# Reshaping a nanobody against a DUF3558 protein

The target is a DUF3558 domain-containing protein from an Acidimicrobiia bacterium, and the sequence here may be just one domain of it.

Target sequence: MKRAVALLLLTASACSSTNGLNIYESSGLDEAVSLEIVVDGEDGSQQWMTVSEDGQVQGLAELLDESLAEVDADDCASTVTVKFYSSDASNQQLEVGCDRIRLARAAGEPTYAAPEFAAAIREMVSDLPSP

The site is mostly helical. It combines the hydrophobic target residues M49, L60, L63 and M124 with the acidic E53, E62, E116, E123 and D127. Target G55 and G59, having no side chains, leave the helix backbone open to close approach.

The binder is a nanobody of 118 residues. It meets the site with its three variable loops, CDR1 to CDR3, and with part of its framework.

Starting sequence: QVQLVETGGGLVQPGGSLKLSCAASGSTSSIFMTGWYRQAPGKQRELVATMLRSGSTRSEDSVKGRFTISRDNAKNTVYLQMNSLKPEDTAVYYCNAFARVGGWQNYWGQGTQVTVSS

Structure prediction before any mutation:
């Protein structure tokens, strides 16, 4: 079932970006076994963390398991990157804004609204977790 | 630090129901995600269901429609309602909390046995 959706995307139909995209299905995130979060600071510093408990990885990935509406480019200043890793060492990379995401596959990839995912990721990398 | 105590396990017939509880104490405001896992004899521990602080929940396909994760924030307790139980649901059930206490850490309860047997 899950892989049939990825096959439909390979049919190269004239999919409108305004119809939304289910990134969980299109990027095969159901196969993710770990993720890495990287935060680039303005001073050139980086912070990393890795999540590798499968419930945690999938609990985060499944926040993208819905049709995500295309939105305008991000007005958020900071850059946060999430890499989802599958067991075969392949990965899917997302740039995470304040309330939106962009697949880092190709130039010109659209930005999608993902407020719950973005909030969860940004909470995990904050210096002080919110209650 | 976070402490988790599971209760509610027991022996039940196929088709029966149980409700597991996971009472959390300590730095409970630091909990970002809770989950139920289970481990049958000779098998690896597997995910059953998760809940984010936001309230978003997910259940594994094998239990979807039969098990429901829920919570009572006033009691700092997460529940697993298990309906239509099958012998293959027999396992020790563990509660997990992913919390930022200094750093990000996993906390586990001791587990509660669920046995589904005719």
């Amino acid at each position: 079932m899950k892989r049939a959706v990825a096959l439909l995307l390979l049919t190269a139909s004239a999919c409108s970006s305004t119809n939304g995209l289910n990134i969980y299905e299109s990027s095969g995130l159901d196969e993710a076994v770990s993720l890495e979060i990287v935060v680039d600071g303005e001073d050139g510093s980086q912070q990393w963390m890795t999540v590798s408990e499968d419930g945690q990885v999938q609990g985060l990935a499944e926040l993208l398991d819905e049709s995500l509406a295309e939105v305008d480019a991000d007005d958020c200043a900071s850059t946060v990157t999430v890499k989802f890793y599958s067991s075969d060492a392949s990965n899917q990379q997302l740039e995470v804004g304040c309330d939106r995401i962009r697949l880092a596959r190709a130039a010109g990839e659209p930005t999608y609204a993902a407020p719950e995912f973005a909030a969860a990721i940004r909470e995990m990398v904050s210096d002080l977790p919110s209650p | 630090q976070v402490q988790l105590v599971e209760t509610g396990g027991g022996l039940v017939q196929p088709g029966g129901s149980l409700k597991l509880s996971c009472a959390a104490s300590g730095s409970t405001s630091s909990i970002f995600m809770t989950g139920w896992y289970r481990q049958a004899p000779g098998k690896q521990r597997e995910l059953v269901a998760t809940m984010l602080r936001s309230g978003s929940t997910r259940s594994e396909d094998s239990v979807k429609g039969r098990f429901t994760i829920s919570r009572d924030n006033a009691k700092n307790t997460v529940y697993l309602q298990m309906n239509s139980l099958k012998p293959e649901d027999t396992a020790v059930y563990y509660c997990n909390a992913f919390a930022r206490v200094g750093g990000w850490q996993n906390y586990w309860g001791q587990g509660t046995q669920v046995t589904v047997s005719s």

Numbering is sequential along each chain and follows no antibody scheme. Replacements are always in the binder, and target residues are labelled as such. All structures and effects on binding come from computation, not from experiment.

## Step 1: M33T/L52F/R53T

In CDR1, M33 rests against target Q56 and L60. In CDR2, L52 touches target L63, and R53 forms a salt bridge with target E123. With M33T/L52F/R53T, predicted affinity falls far below that of the running best, which remains the starting design.

The variant has no reliable pose, so any explanation is an inference. Threonine has neither the reach of methionine nor the charge of arginine, and phenylalanine may crowd the helix.

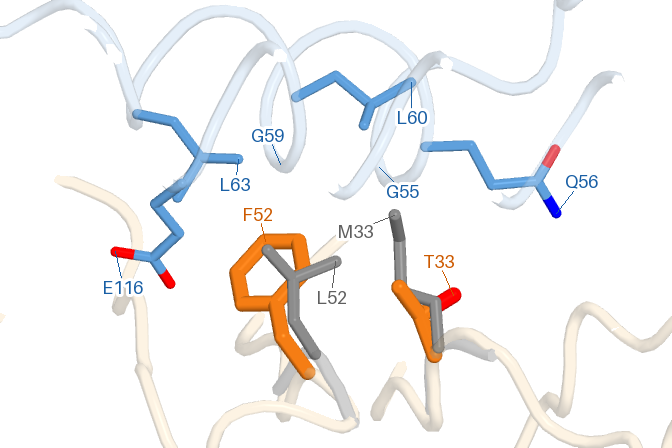
L52F and M33T laid onto the earlier pose near target Q56, L60 and L63, with old side chains gray, new ones orange and target residues blue. These views use one predicted model apiece and draw its polar contacts as dashes; the text goes by what most predictions agree on, which may be fewer bonds.

## Step 2: F32Y/S56L

Let's talk about F32Y/S56L. F32 in CDR1 lies against target L60, A120, E123 and M124, while S56 in CDR2 hydrogen-bonds to target E116. The pair is predicted to hurt binding badly and is dropped.

No new contacts can be assigned with confidence. Tyrosine may push a hydroxyl into a largely nonpolar patch, where it would shed water without finding a partner. Leucine, meanwhile, cannot make serine's hydrogen bond.

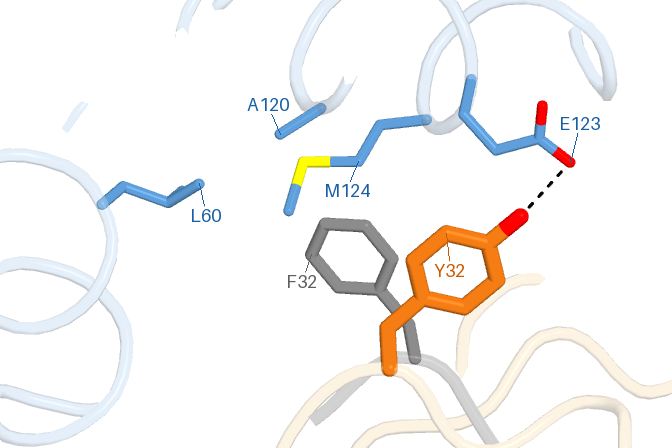
F32Y beside target L60, A120, E123 and M124.

## Step 3: R53A/S54T

These CDR2 neighbours both meet acids: R53 pairs with target E123, and S54 hydrogen-bonds to target E116. If the binder undergoes R53A/S54T, the complex is expected to form less readily, so the running best stands.

The variant's placement is uncertain. Alanine cannot form the salt bridge, which is a plausible cost. Threonine keeps a hydroxyl, but its extra methyl group could also contribute by changing where that hydroxyl points.

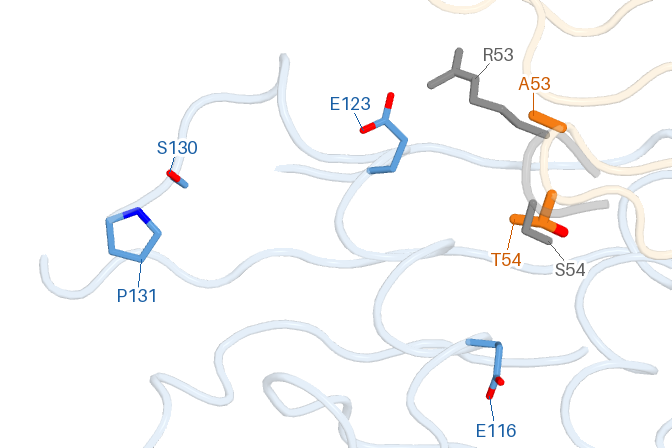
R53A and S54T with target E116 and E123.

## Step 4: F32N/F98N

F32 covers the patch around target L60 and M124, and F98 in CDR3 contacts target Q56 and M124. Computed affinity for F32N/F98N is greatly diminished versus the running best, and neither replacement is kept.

No dependable pose emerges. Exchanging two rings for small polar amides probably leaves much of the hydrophobic surface around target M124 uncovered.

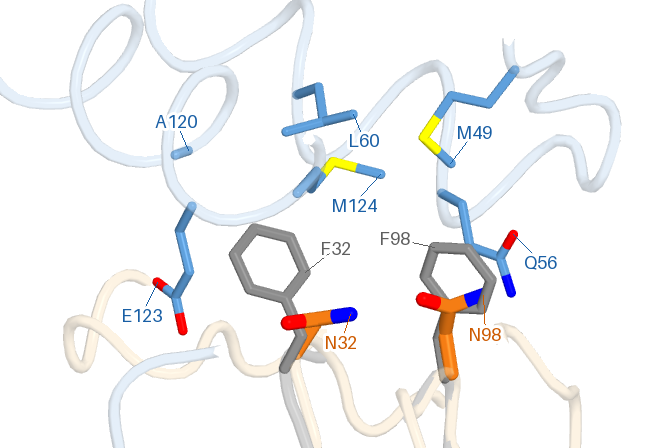
F32N and F98N laid onto the earlier pose near target Q56, L60 and M124.

## Step 5: F32W/R53V

Consider F32W/R53V. Both old residues reach target E123, F32 as part of its packing surface and R53 through its charge. The change severely weakens modelled binding and is set aside.

There is no trustworthy structure to inspect. Tryptophan may be too bulky at position 32, but valine also removes the salt bridge, so the two effects cannot be separated.

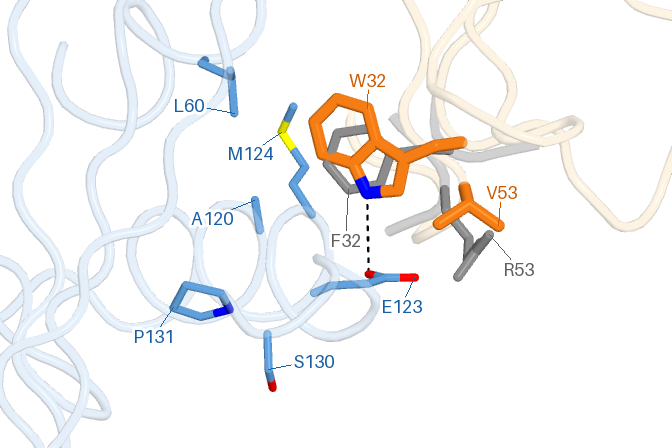
F32W and R53V near target L60, A120, E123 and M124.

## Step 6: L52I/F98N/R100W

L52 touches target L63, and F98 touches target Q56 and M124. R100 in CDR3 hydrogen-bonds to the backbone of target M124 and lies against target D127. With L52I/F98N/R100W, the complex is predicted to form far less readily, and the running best is unchanged.

The binding geometry is unresolved. F98N again removes a ring, R100W takes a positive charge away from an acidic neighbour, and L52I moves a branch closer to the backbone. Any of these could matter.

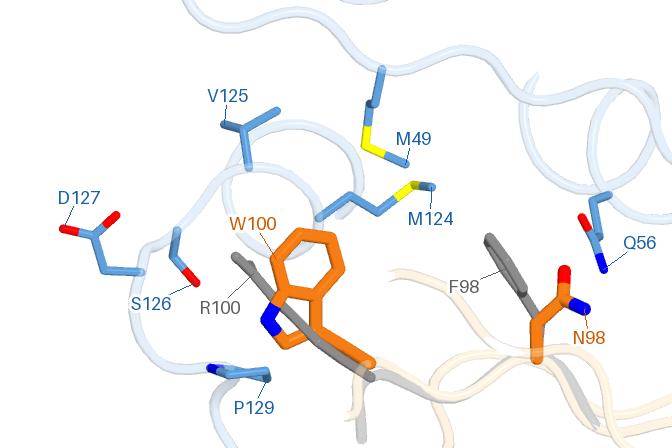
R100W and F98N laid onto the earlier pose near target Q56, M124 and D127.

## Step 7: M33L/F98L

M33 and F98 both contact target Q56, with M33 also reaching target L60 and F98 reaching target M124. Predicted affinity for M33L/F98L is lower than for the running best, so both original residues stay.

The variant cannot be placed reliably. Both positions remain hydrophobic, which suggests that shape matters too: leucine is branched where methionine is slender, and it offers less surface than phenylalanine.

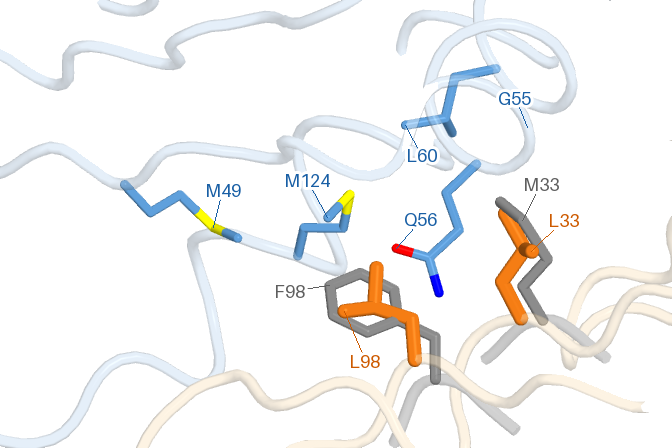
F98L and M33L with target Q56, L60 and M124.

## Step 8: F32H/S54G/R100K

Let's turn to F32H/S54G/R100K. F32 sits on the hydrophobic patch, S54 bonds to target E116, and R100 meets target M124 and D127. Together the replacements do great harm to predicted binding and are discarded.

No convincing pose is available. Histidine is more polar than phenylalanine, and glycine removes a hydroxyl while loosening the loop. Lysine preserves the positive charge, and this result cannot tell us how it would fare alone.

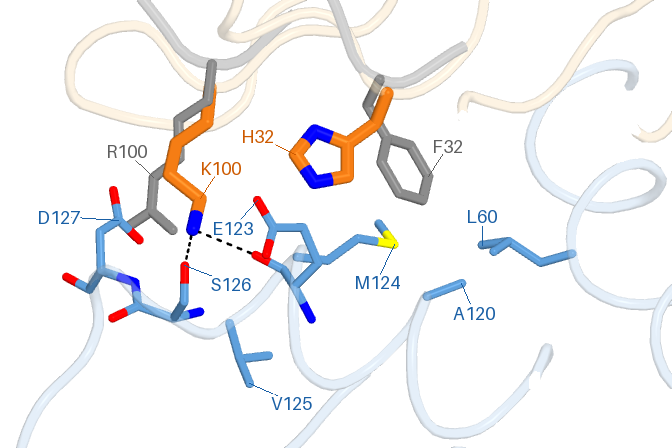
R100K and F32H near target L60, E123, M124 and D127.

## Step 9: S56N/W104V

S56 bonds to target E116. W104 in CDR3 presses against target M49 and M124 and hydrogen-bonds to the latter's backbone. If the binder undergoes S56N/W104V, the complex is expected to form much less readily, so the starting design is still the running best.

The new contacts are unknown. Valine has neither tryptophan's broad face nor its ring NH, a likely double loss, although asparagine at position 56 may add to the cost.

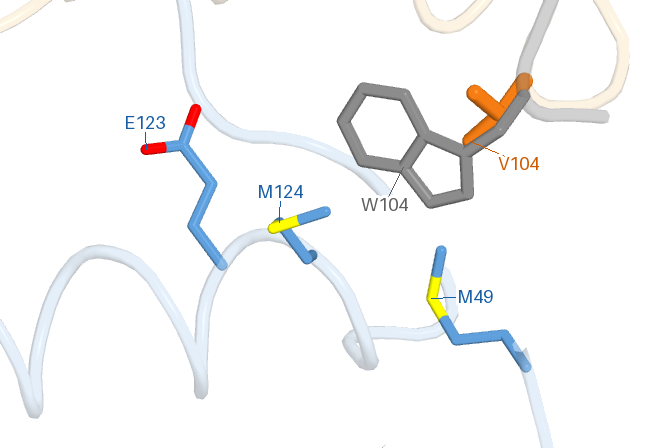
W104V laid onto the earlier pose beside target M49, E123 and M124.

## Step 10: S56R/F98W/R100K

S56 bonds to target E116, F98 contacts target Q56 and M124, and R100 meets target D127 and the backbone of target M124. With S56R/F98W/R100K, predicted affinity improves, and this variant becomes the running best.

R56 now hydrogen-bonds to the backbone of target E62 and leans on target L63. W98 keeps the old ring's partners and adds target V51 and L60. K100 hydrogen-bonds to target S126 and forms a salt bridge with target D127. Elsewhere, framework L47 gains contact with target D54, while F32 loses target M124.

Fuller hydrophobic coverage and better charge pairing probably both help, though no single replacement can take the credit. R100K also appears in step 8, a reminder that a losing combination does not condemn each of its members.

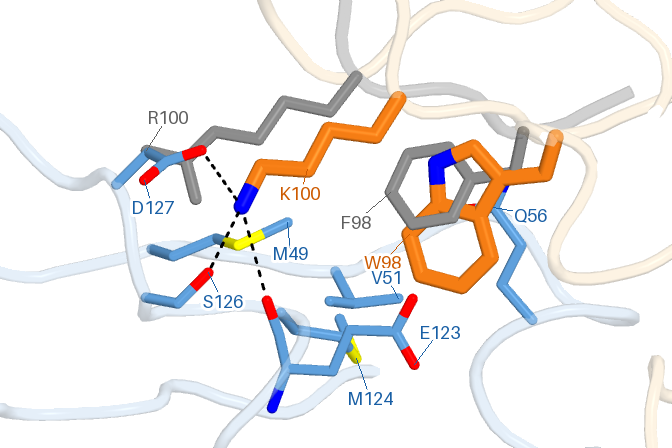
F98W and R100K with target V51, Q56, M124, S126 and D127.

## Step 11: R56F/N106Y

Let's talk about R56F/N106Y. R56 engages target L63 and the backbone of target E62, and N106 in CDR3 hydrogen-bonds to target Q56. The pair sharply weakens computed binding, so the step 10 design is retained.

The model offers no firm pose. Both replacements put a rigid ring where a polar side chain makes a hydrogen bond, so lost bonds and crowding are reasonable suspects.

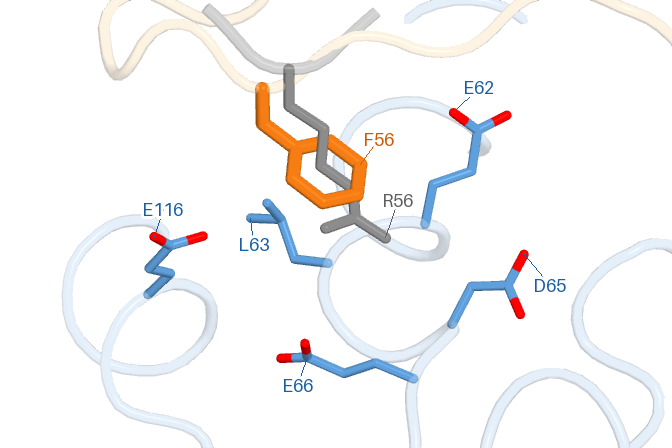
R56F near target E62, L63 and E116.

## Step 12: F32L/R58V

In the running best, F32 touches target L60, A120 and E123. R58 in CDR2 lies along target Q58 and E62, forming a salt bridge with the latter. After F32L/R58V, the complex is predicted to form more readily, and both replacements are carried forward.

L32 contacts target M124 in place of the ring's partners. V58 keeps the packing on target Q58 and E62 without the salt bridge, which R56 now supplies. M33 also gains packing against target L60, and L52 against target G59.

Leucine may suit position 32 because it is both compact and nonpolar, unlike tyrosine, asparagine, tryptophan or histidine. The charge at position 58 seems dispensable when a neighbour can take over.

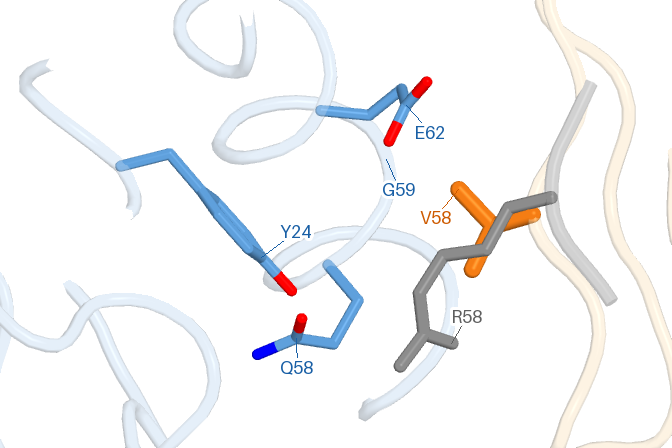
R58V beside target Q58, G59 and E62.

## Step 13: M33S/T57R

M33 now packs against target Q56, G59 and L60, whereas T57 in CDR2 only grazes target E62. Modelled affinity for M33S/T57R drops far below the running best, and the pair is rejected.

The binder shifts on the target. S33 just brushes target G55, and R57 finds no lasting partner. Framework Y37 gains a hydrogen bond to target E53 but loses its packing there and its bond to the backbone of target G55. L47 also leaves target G55, while L52 picks up target G55 and Q58. Methionine's length may help seat the binder, although T57R could share responsibility for the shift.

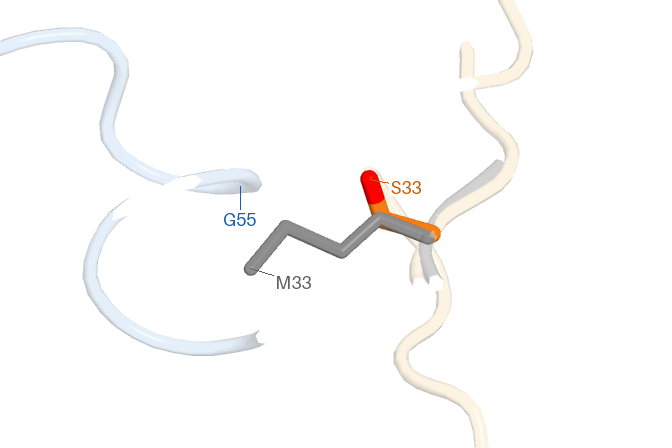
M33S near target G55, with the old binder laid onto the new pose.

## Step 14: V58Y/Q105E

Consider V58Y/Q105E. V58 contacts target Q58 and E62, while Q105 in CDR3 has no consistent partner on the target. The pair is predicted to help binding and joins the running best.

Y58 meets the same residues as valine, and E105 still makes no stable contact. Y37 gains a hydrogen bond to target E53, and framework E60 is no longer close to the like charge of target D54. Against that, M33 loses target L60 and L52 loses target G59. Tyrosine's broader face may help, but these mixed changes do not fully explain the gain.

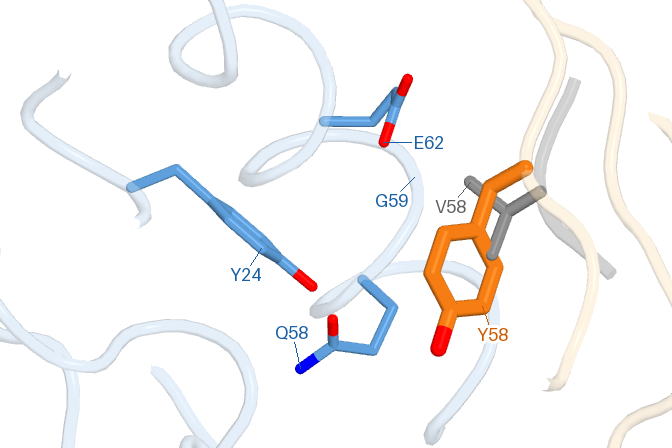
V58Y with target Y24, Q58, G59 and E62.

## Step 15: Y58P/W104Y/N106E

Y58 rests on target Q58 and E62. W104 covers target M49, E123 and M124 and bonds to the backbone of the last, while N106 bonds to target Q56. If the binder undergoes Y58P/W104Y/N106E, the complex is expected to form far less readily, so the running best holds.

No credible pose results. Proline may distort the binder's backbone, tyrosine may miss tryptophan's hydrogen bond, and glutamate brings negative charge to an acidic site.

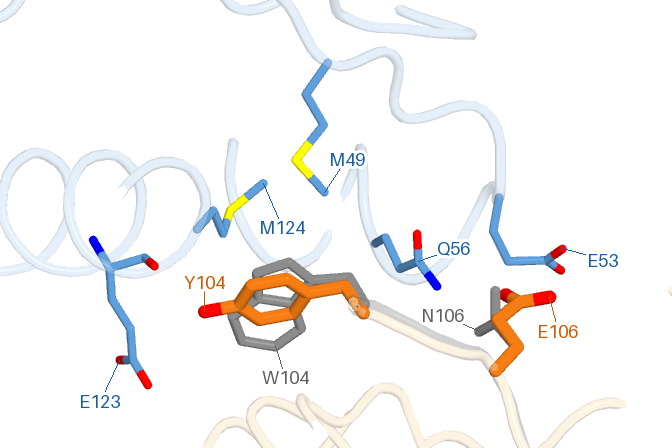
W104Y and N106E laid onto the earlier pose near target M49, E53, Q56 and M124.

## The resulting design

The best design overall comes from step 14. It carries F32L/S56R/R58Y/F98W/R100K/Q105E and is predicted to bind far better than the start, with a confidently modelled interface.

Final sequence: QVQLVETGGGLVQPGGSLKLSCAASGSTSSILMTGWYRQAPGKQRELVATMLRSGRTYSEDSVKGRFTISRDNAKNTVYLQMNSLKPEDTAVYYCNAWAKVGGWENYWGQGTQVTVSS

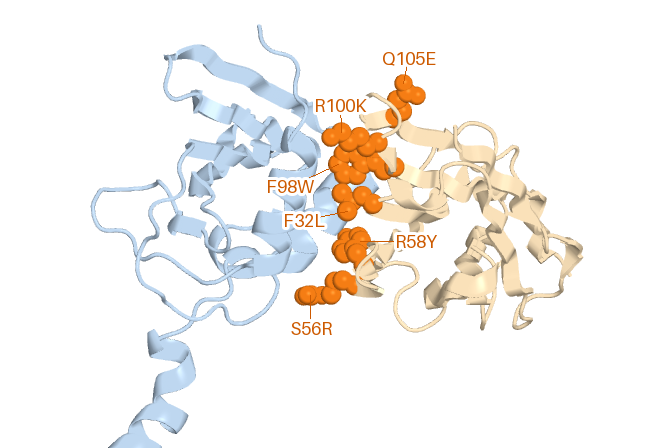
The whole final complex, with the target pale blue, the binder pale orange and side chains that differ from the start as orange spheres.

## What this target wants from a binder

The predictions favor well-fitted hydrophobic side chains around target L60 and M124: tryptophans at binder positions 98 and 104, a compact leucine at 32 and a long, flexible methionine at 33. Nearby, L52 covers target L63, and Y58 lies along target Q58 and E62.

Around this core, they favor positive charges and hydrogen-bond donors. R53, R56 and K100 pair with target E123, E62 and D127 respectively, while S54 bonds to target E116 and N106 to target Q56. Y37, R45, L47 and T50 hold the stretch from target E53 to G55, though no step varies them.

The predictions disfavor combinations with polar or oversized residues at 32, shorter ones at 33, or smaller ones at 98 or 104, as well as those that remove R53 or N106. Every step changes several residues together, so these preferences are inferred from combinations, and single replacements would be needed to establish each one.